Biochemist: The target is a nuclear transport factor 2 family protein from Chromatiaceae.

Target sequence: MSNHPLALVERYLDALQDHDYDRARHCLADRDFHYESPIGSYDSADEFVRFVALSGGILQRIERRHCFVDGDHVCHWLVLVTQLSEHLATAAVQWAQVRAGRIARIELLFDAHRYRLLFPENASDA

Starting minibinder sequence: MVDEYRKEFLKKLLADFEPTDEELEEFAEILEENPELVFYIFAGGLPPKTLYKYLKYLVEKKKRQ

Backbone model:
């Protein structure tokens, strides 16, 4: 079926890598969507995709090292390759939760220690 | 020389601050030297206002050396 959780999350990741933000948006829930990472969060799929579209041209590749699926939960071990001039490969884990054929929650995890040193006011008060 | 792709990316991202061409070249050079900032932009930790202020700070800091 076209709504298989893994296939849906893979379509979302493909859309990001292809810079097709309309297709990425269609993978996400219209209501009650949440995105979270160590350095940012969004409660609106529209706002999340608008921001990703603004900044996403620097995403070169999403390497998918491994994937685990448990029902509606899909977890990927990723390497996110970003580049404006020099490339940077960032290891991350993405935990996606699927609801009613759409991705309703994304938690992206990566090492944010340096970010917190550079922007301590942004890391406090959570 | 910083190519047009990098300057166009920054011009779109920082459009509300209307950076000059010279500022865009300086900002692109800073991001070249600090690729982790590029990832933080992608990951949502550096919204345009924060990014603009930080890049201006780094450009001024570099000039003082």
């Amino acid at each position: 079926m076209s709504n298989h959780p893994l296939a849906l999350v893979e379509r979302y990741l493909d859309a990001l890598q292809d810079h097709d933000y309309d297709r990425a948006r269609h993978c996400l829930a219209d209501r009650d969507f949440h995105y979270e990472s160590p350095i940012g969060s969004y409660d609106s799929a529209d706002e999340f995709v608008r921001f990703v579209a603004l900044s996403g041209g620097i995403l070169q590749r999403i390497e998918r090292r491994h994937c685990f699926v448990d029902g509606d939960h899909v977890c990927h071990w990723l390497v996110l390759v970003t580049q404006l001039s020099e490339h940077l490969a960032t290891a991350a884990v993405q935990w996606a939760q699927v609801r009613a054929g759409r991705i309703a929650r994304i938690e992206l995890l990566f090492d944010a220690h340096r970010y917190r040193l550079l922007f301590p006011e942004n890391a406090s008060d959570a | 020389m910083v190519d047009e792709y990098r300057k166009e990316f920054l011009k779109k991202l920082l459009a509300d601050f209307e950076p000059t061409d010279e500022e865009l070249e300086e900002f692109a050079e800073i991001l070249e030297e600090n690729p982790e900032l590029v990832f933080y932009i992608f990951a949502g930790g550096l919204p345009p206002k924060t990014l603009y202020k930080y890049l201006k700070y780094l450009v001024e800091k570099k000039k003082r050396q």

Structural biologist: All the structures and binding outcomes here are computer predictions, not measurements.

Biochemist: What does the swap F42K, in the binder's third helix, do?

Structural biologist: It is predicted to diminish binding sharply. The binder's F42 rests against target I58, L59 and T82, and with lysine there is no reliable placement of the binder. The likely cost is trading a ring that suits this largely nonpolar patch for a charge that prefers water.

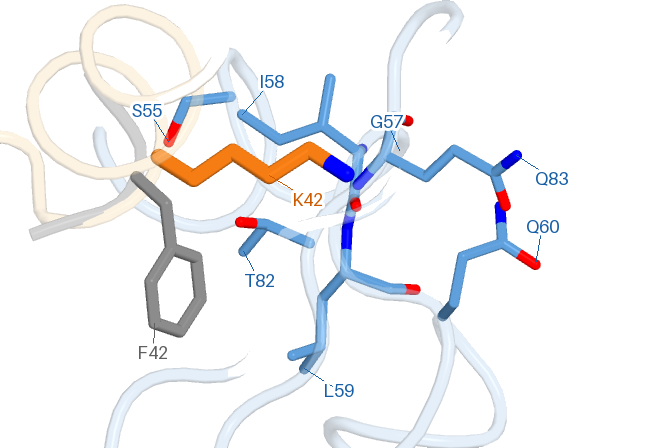
F42K laid onto the starting pose, with the old side chain gray, the new one orange, and target residues including I58, L59 and T82 blue. Here and below, any dashes link polar atoms that lie close in one sampled model; the discussion ignores those that don't recur across predictions.

Biochemist: And R6K, in the first helix?

Structural biologist: That is predicted to be tolerated, with no real change. Arginine lies against target L84 and S85 and hydrogen bonds to the L84 backbone. Lysine still touches L84 and bonds to S85 instead, while binder K12 picks up target L54. One long, positive side chain seems to substitute for the other. The start remains the running best.

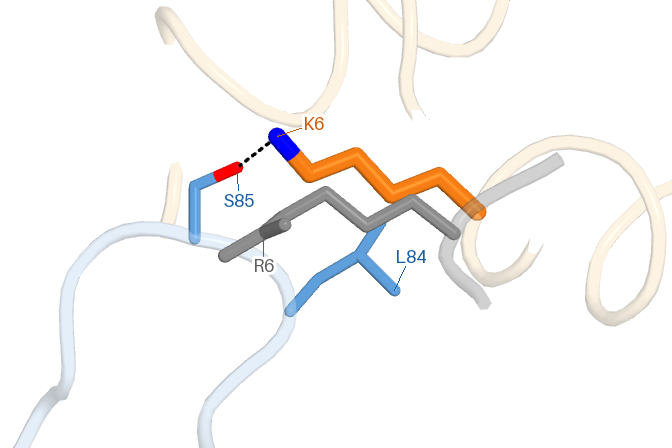
R6K beside target L84 and S85.

Biochemist: How does G44K fare, in the third helix?

Structural biologist: This mutant scores far below the start. The glycine only grazes target I39, G40, Y42 and F51, and the lysine version has no dependable pose. Glycine lets a backbone approach a surface closely, so there may be no room for a side chain.

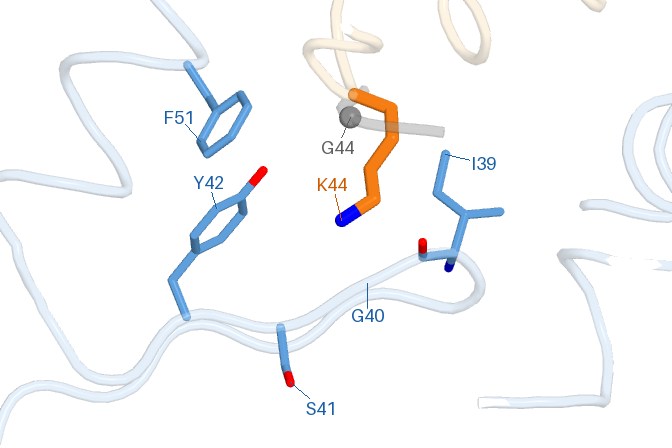
G44K with target I39, G40, Y42 and F51.

Biochemist: What about F39S together with Y40W, in the same helix?

Structural biologist: The pair is predicted to be very damaging. Binder F39 sits against target L80, T90 and F110, while binder Y40 contacts target I39 and Y115 and hydrogen bonds to the Y115 backbone. Serine gives up a nonpolar ring, and tryptophan adds bulk while dropping the hydroxyl. The mutant's placement is uncertain, and either swap could be responsible.

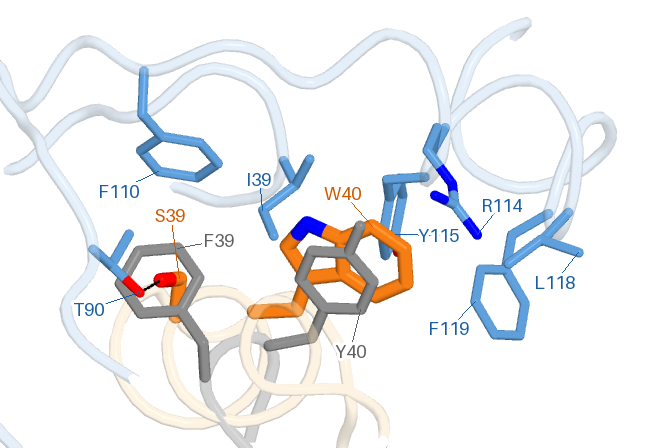
F39S and Y40W among target I39, T90, F110 and Y115.

Biochemist: What happens with G44T?

Structural biologist: It is predicted to bind much worse. The glycine's light touch around target G40 gives way to a complex that cannot be modelled with confidence. Threonine is uncharged and shorter than lysine, so crowding or backbone strain explains the two results better than charge does.

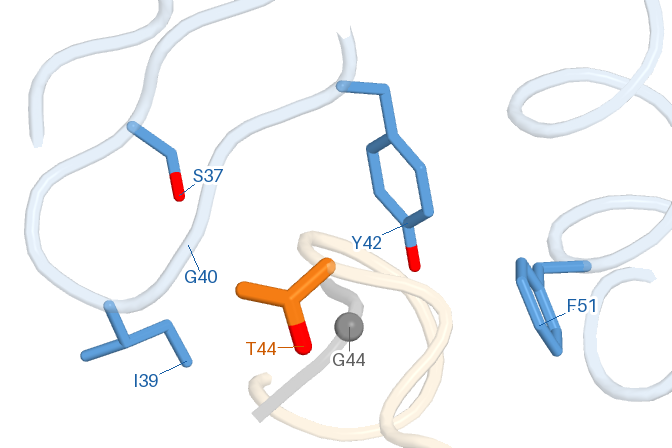
G44T near target S37, I39, G40 and Y42.

Biochemist: And F39L by itself?

Structural biologist: It scores below the start. Leucine is still hydrophobic, but no trustworthy pose shows it taking over the contacts with target L80, T90 and F110. My inference is that this patch prefers the size and flat face of phenylalanine.

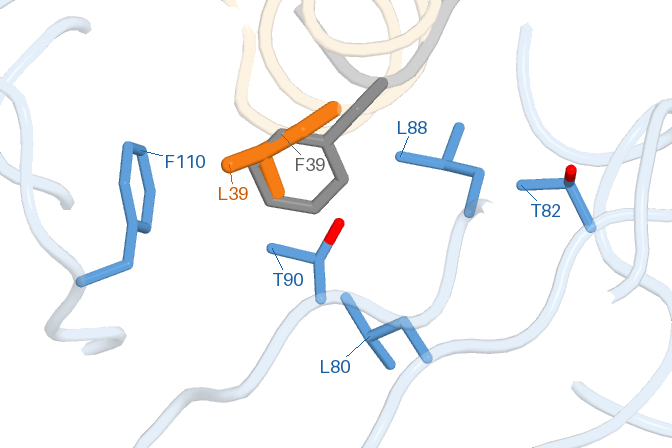
F39L with target L80, T90 and F110.

Biochemist: Suppose F42K is combined with L46M, in the loop after the third helix?

Structural biologist: Predicted binding falls steeply. Binder L46 originally touches target F119, and binder F42 covers the patch around target I58, but the new contacts are unresolved. F42K alone does similar harm, so we learn little about methionine except that it offers no rescue.

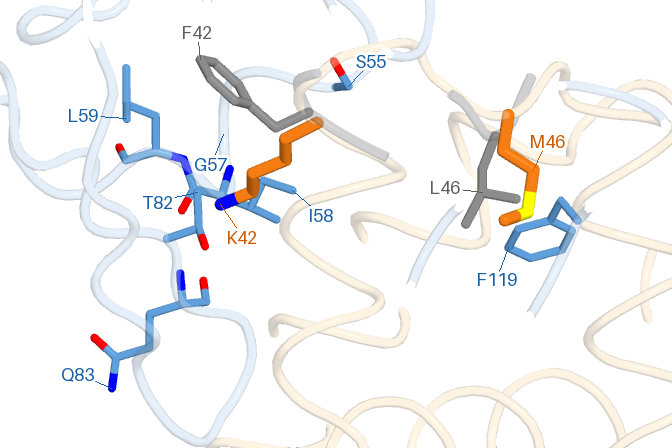
F42K and L46M laid onto the starting pose, with target I58, L59, T82 and F119.

Biochemist: And R6Y with F42K?

Structural biologist: That mutant also scores far below the start. It replaces both the arginine that bonds to target L84 and the ring against target I58 and L59, and yields no credible pose. The lysine could account for the whole loss, so tyrosine at binder position 6 cannot be judged.

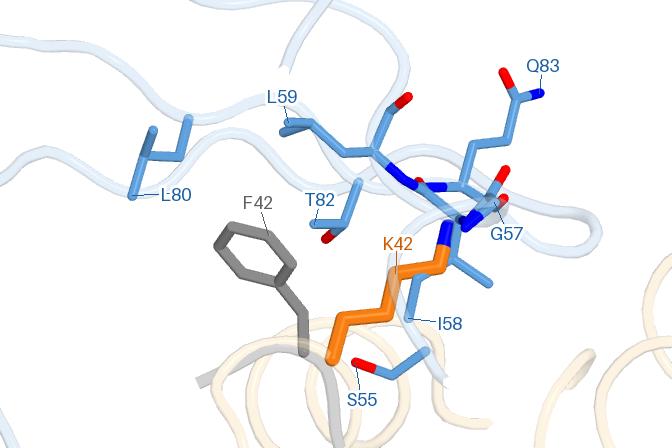
F42K from the double mutant laid onto the starting pose, near target I58, L59 and T82.

Biochemist: What comes of F39S with I41D, both in the third helix?

Structural biologist: Together they are predicted to diminish binding greatly. Serine removes the ring that meets target L80, T90 and F110. Binder I41 only brushes target F51 and S55, but aspartate brings a charge and is a poorer helix former. With no reliable structure and neither swap tried alone, I cannot divide the blame.

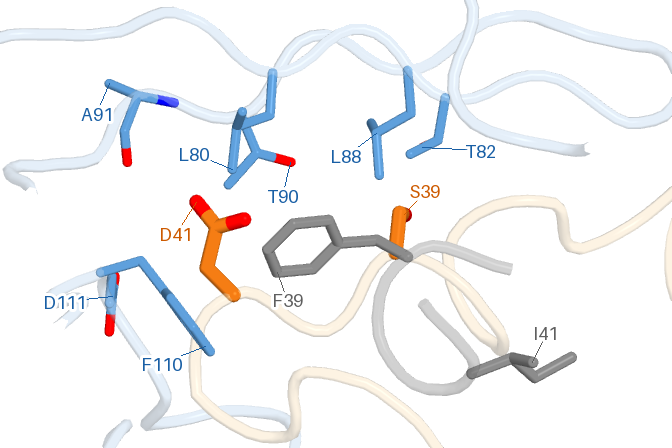
F39S and I41D laid onto the starting pose, with target L80, T90 and F110.

Biochemist: How about Y54M, in the fourth helix?

Structural biologist: It is predicted to boost binding, and becomes the running best. Tyrosine contacts target F119, whereas methionine reaches both Y115 and F119, perhaps because a flexible nonpolar chain fits those rings more easily. The binder also shifts: its L13 meets target S55, and its N34 and L37 meet target L118. In exchange, binder Y5 loses its hydrogen bond to the target G57 backbone, and binder A43 leaves target I39 and F110. The benefit may come from this whole rearrangement.

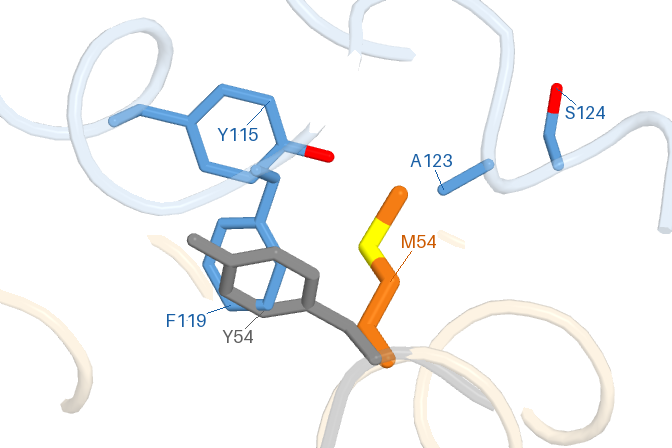
Y54M with the earlier binder laid onto the new pose, beside target Y115 and F119.

Biochemist: What does T50Q do on top of that?

Structural biologist: This mutant is predicted to bind better, so Q50 is carried forward with M54. Neither threonine nor glutamine keeps a steady contact with the target from this spot in the fourth helix, so contacts don't explain it. Glutamine generally suits helices better, which might steady the binder.

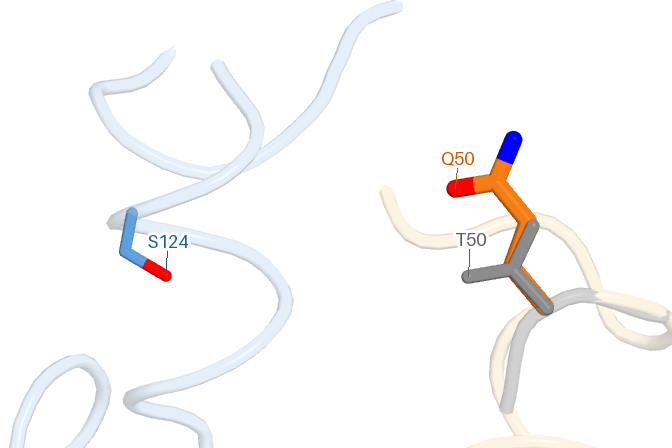
T50Q with target S124.

Biochemist: And L31F, in the second helix, together with M54Y?

Structural biologist: They score far below the running best. Binder F31 presses on target L84, which leucine only skims, while the restored tyrosine keeps target F119 but loses Y115. The pose moves, recovering the bond from binder Y5 to target G57 but pulling binder L13 off target F51 and S55, and binder N34 off target L118. Undoing the methionine plausibly contributes, though L31F may too.

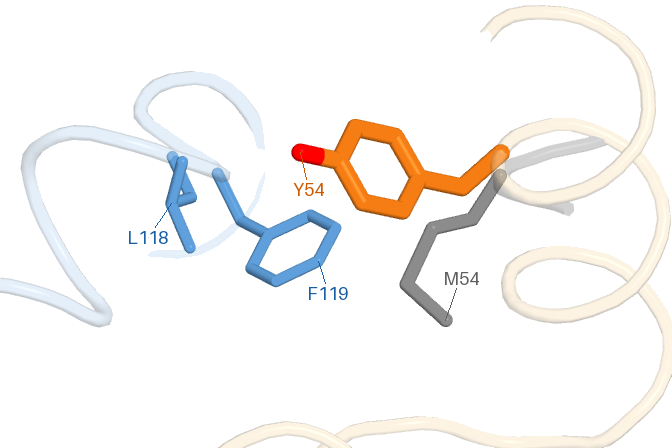
M54Y with the earlier binder laid onto the new pose, near target L118 and F119.

Biochemist: What is the result for L13F, in the first helix?

Structural biologist: It is predicted to bind worse. Leucine lies against target F51, L54 and S55, and phenylalanine keeps F51 and L54 only. Hydrogen bonds also disappear between binder Y40 and the target D111 backbone, and between the backbones of binder G45 and target S41. The bigger ring may disturb the fit in this setting.

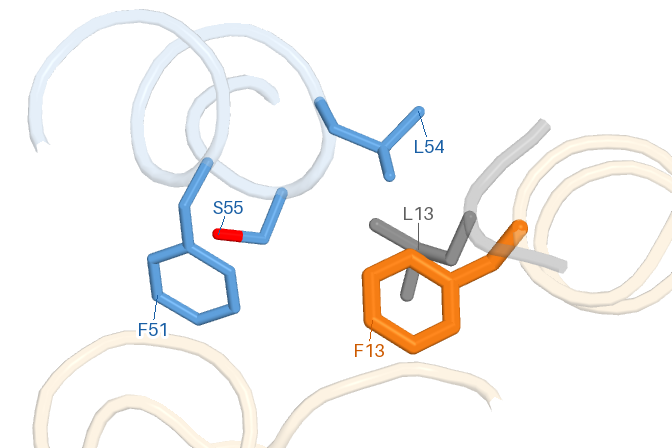
L13F beside target F51, L54 and S55.

Biochemist: And R6S?

Structural biologist: That swap is predicted to be damaging. Serine touches target L84 as arginine does, but binder L13 loses target F51 and S55, and binder G45 loses its backbone bond to target S41. New contacts, from binder N34 to target R114 and binder Y57 to target A123, apparently don't compensate. Since lysine is tolerated in the starting design, length or positive charge may matter here.

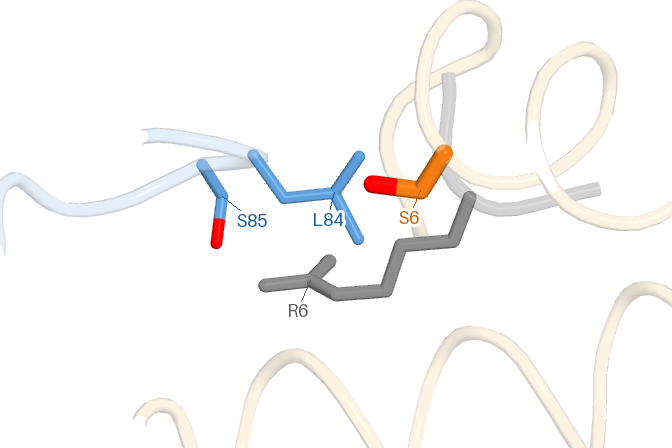
R6S with target L84 and S85.

Biochemist: How does V38A, in the third helix, compare?

Structural biologist: It scores about level with the running best and is not kept. Alanine still reaches target L84, as valine does. Binder Y40 loses its bond to target D111, but binder R6, L31 and I41 gain contacts with target S85, L84 and I58, respectively. Those may make up for the smaller side chain.

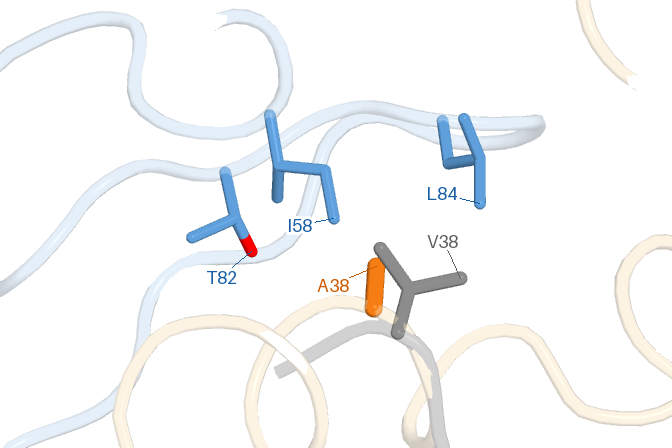
V38A near target I58, T82 and L84.

Biochemist: What about Y5K with L13F, both in the first helix?

Structural biologist: The combination is predicted to be advantageous, and both swaps enter the running best. Binder position 5 hardly reaches target L84 as either residue, and F13 again contacts target F51 and L54 without S55. Binder R6 gains a hydrogen bond to the target L84 backbone, and binder I41 and A43 settle against target I58 and F110, respectively. The hydrogen bonds lost with L13F alone are lost here too, and binder L46 leaves target I39. Because L13F alone scores lower, Y5K makes the difference alongside F13, though its own contacts don't say why. Whether it would help alone is unknown.

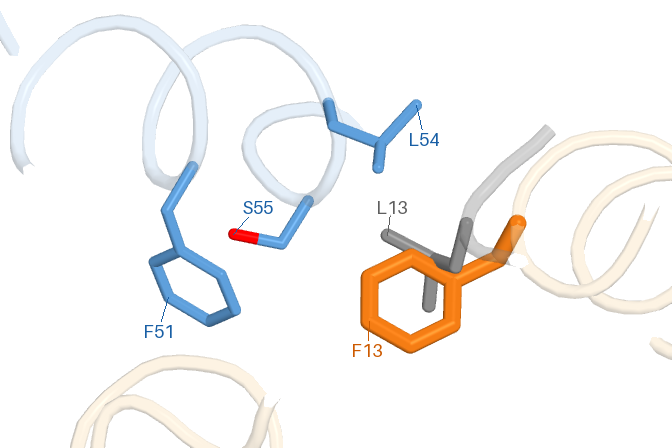
L13F from the double mutant, with target F51, L54 and S55.

Biochemist: And G44Y on that background?

Structural biologist: It is predicted to bind far worse. In the running best, the backbone of binder G44 hydrogen bonds to target S37 and to the backbone of target G40. With tyrosine, no convincing pose emerges. As with lysine and threonine, a side chain probably prevents that close approach.

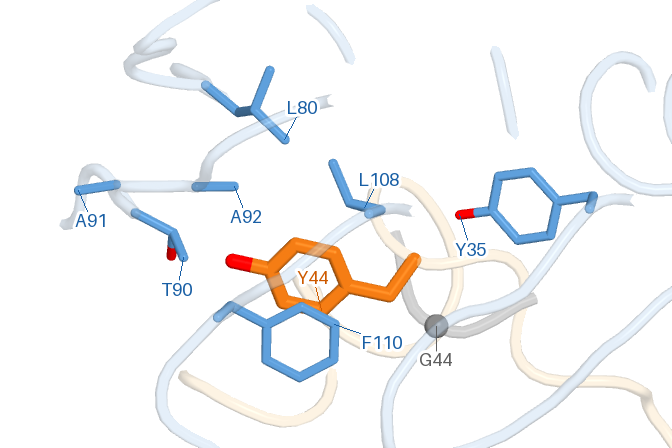
G44Y among target Y35, L80, L108 and F110.

Biochemist: Which design is best overall?

Structural biologist: The one carrying Y5K, L13F, T50Q and Y54M. It is predicted to bind far better than the start, with a confidently modelled interface.

Final sequence: MVDEKRKEFLKKFLADFEPTDEELEEFAEILEENPELVFYIFAGGLPPKQLYKMLKYLVEKKKRQ

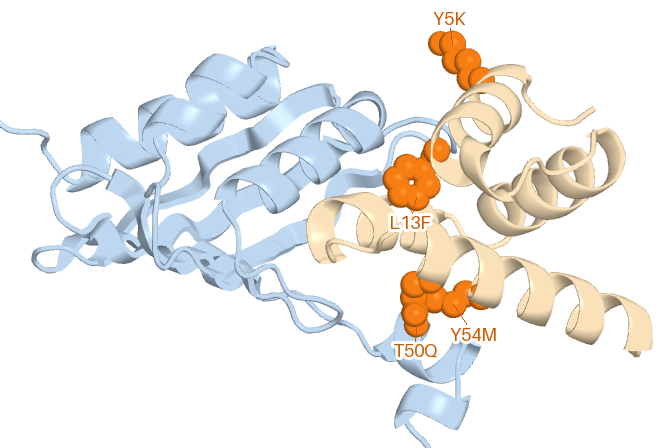
The final complex, with the target pale blue, the binder pale orange, and side chains that differ from the start as orange spheres.

Biochemist: So what does this target want from a binder?

Structural biologist: The predictions favor an aromatic face on the third helix: F39 against target L80, T90 and F110, Y40 against target I39, F110 and Y115, and F42 against target I58 and L59. Binder E36 adds a salt bridge to target R114. Further along, the backbone of binder A43, G44 and G45 hydrogen bonds to target Y35, S37, G40 and Y42, with glycine strongly preferred at binder position 44.

Around that core, they favor flexible methionine at binder position 54 against target Y115 and F119, glutamine at binder position 50, and a long, positive side chain at binder position 6 near target L84. Binder F9 covers target S55, I58 and L84, while binder F13 is favored only in the company of K5. Binder position 38 accepts valine or alanine. The changes to avoid, by these predictions, are lysine in place of the binder's F42, a smaller residue in place of its F39, and added bulk at its G44.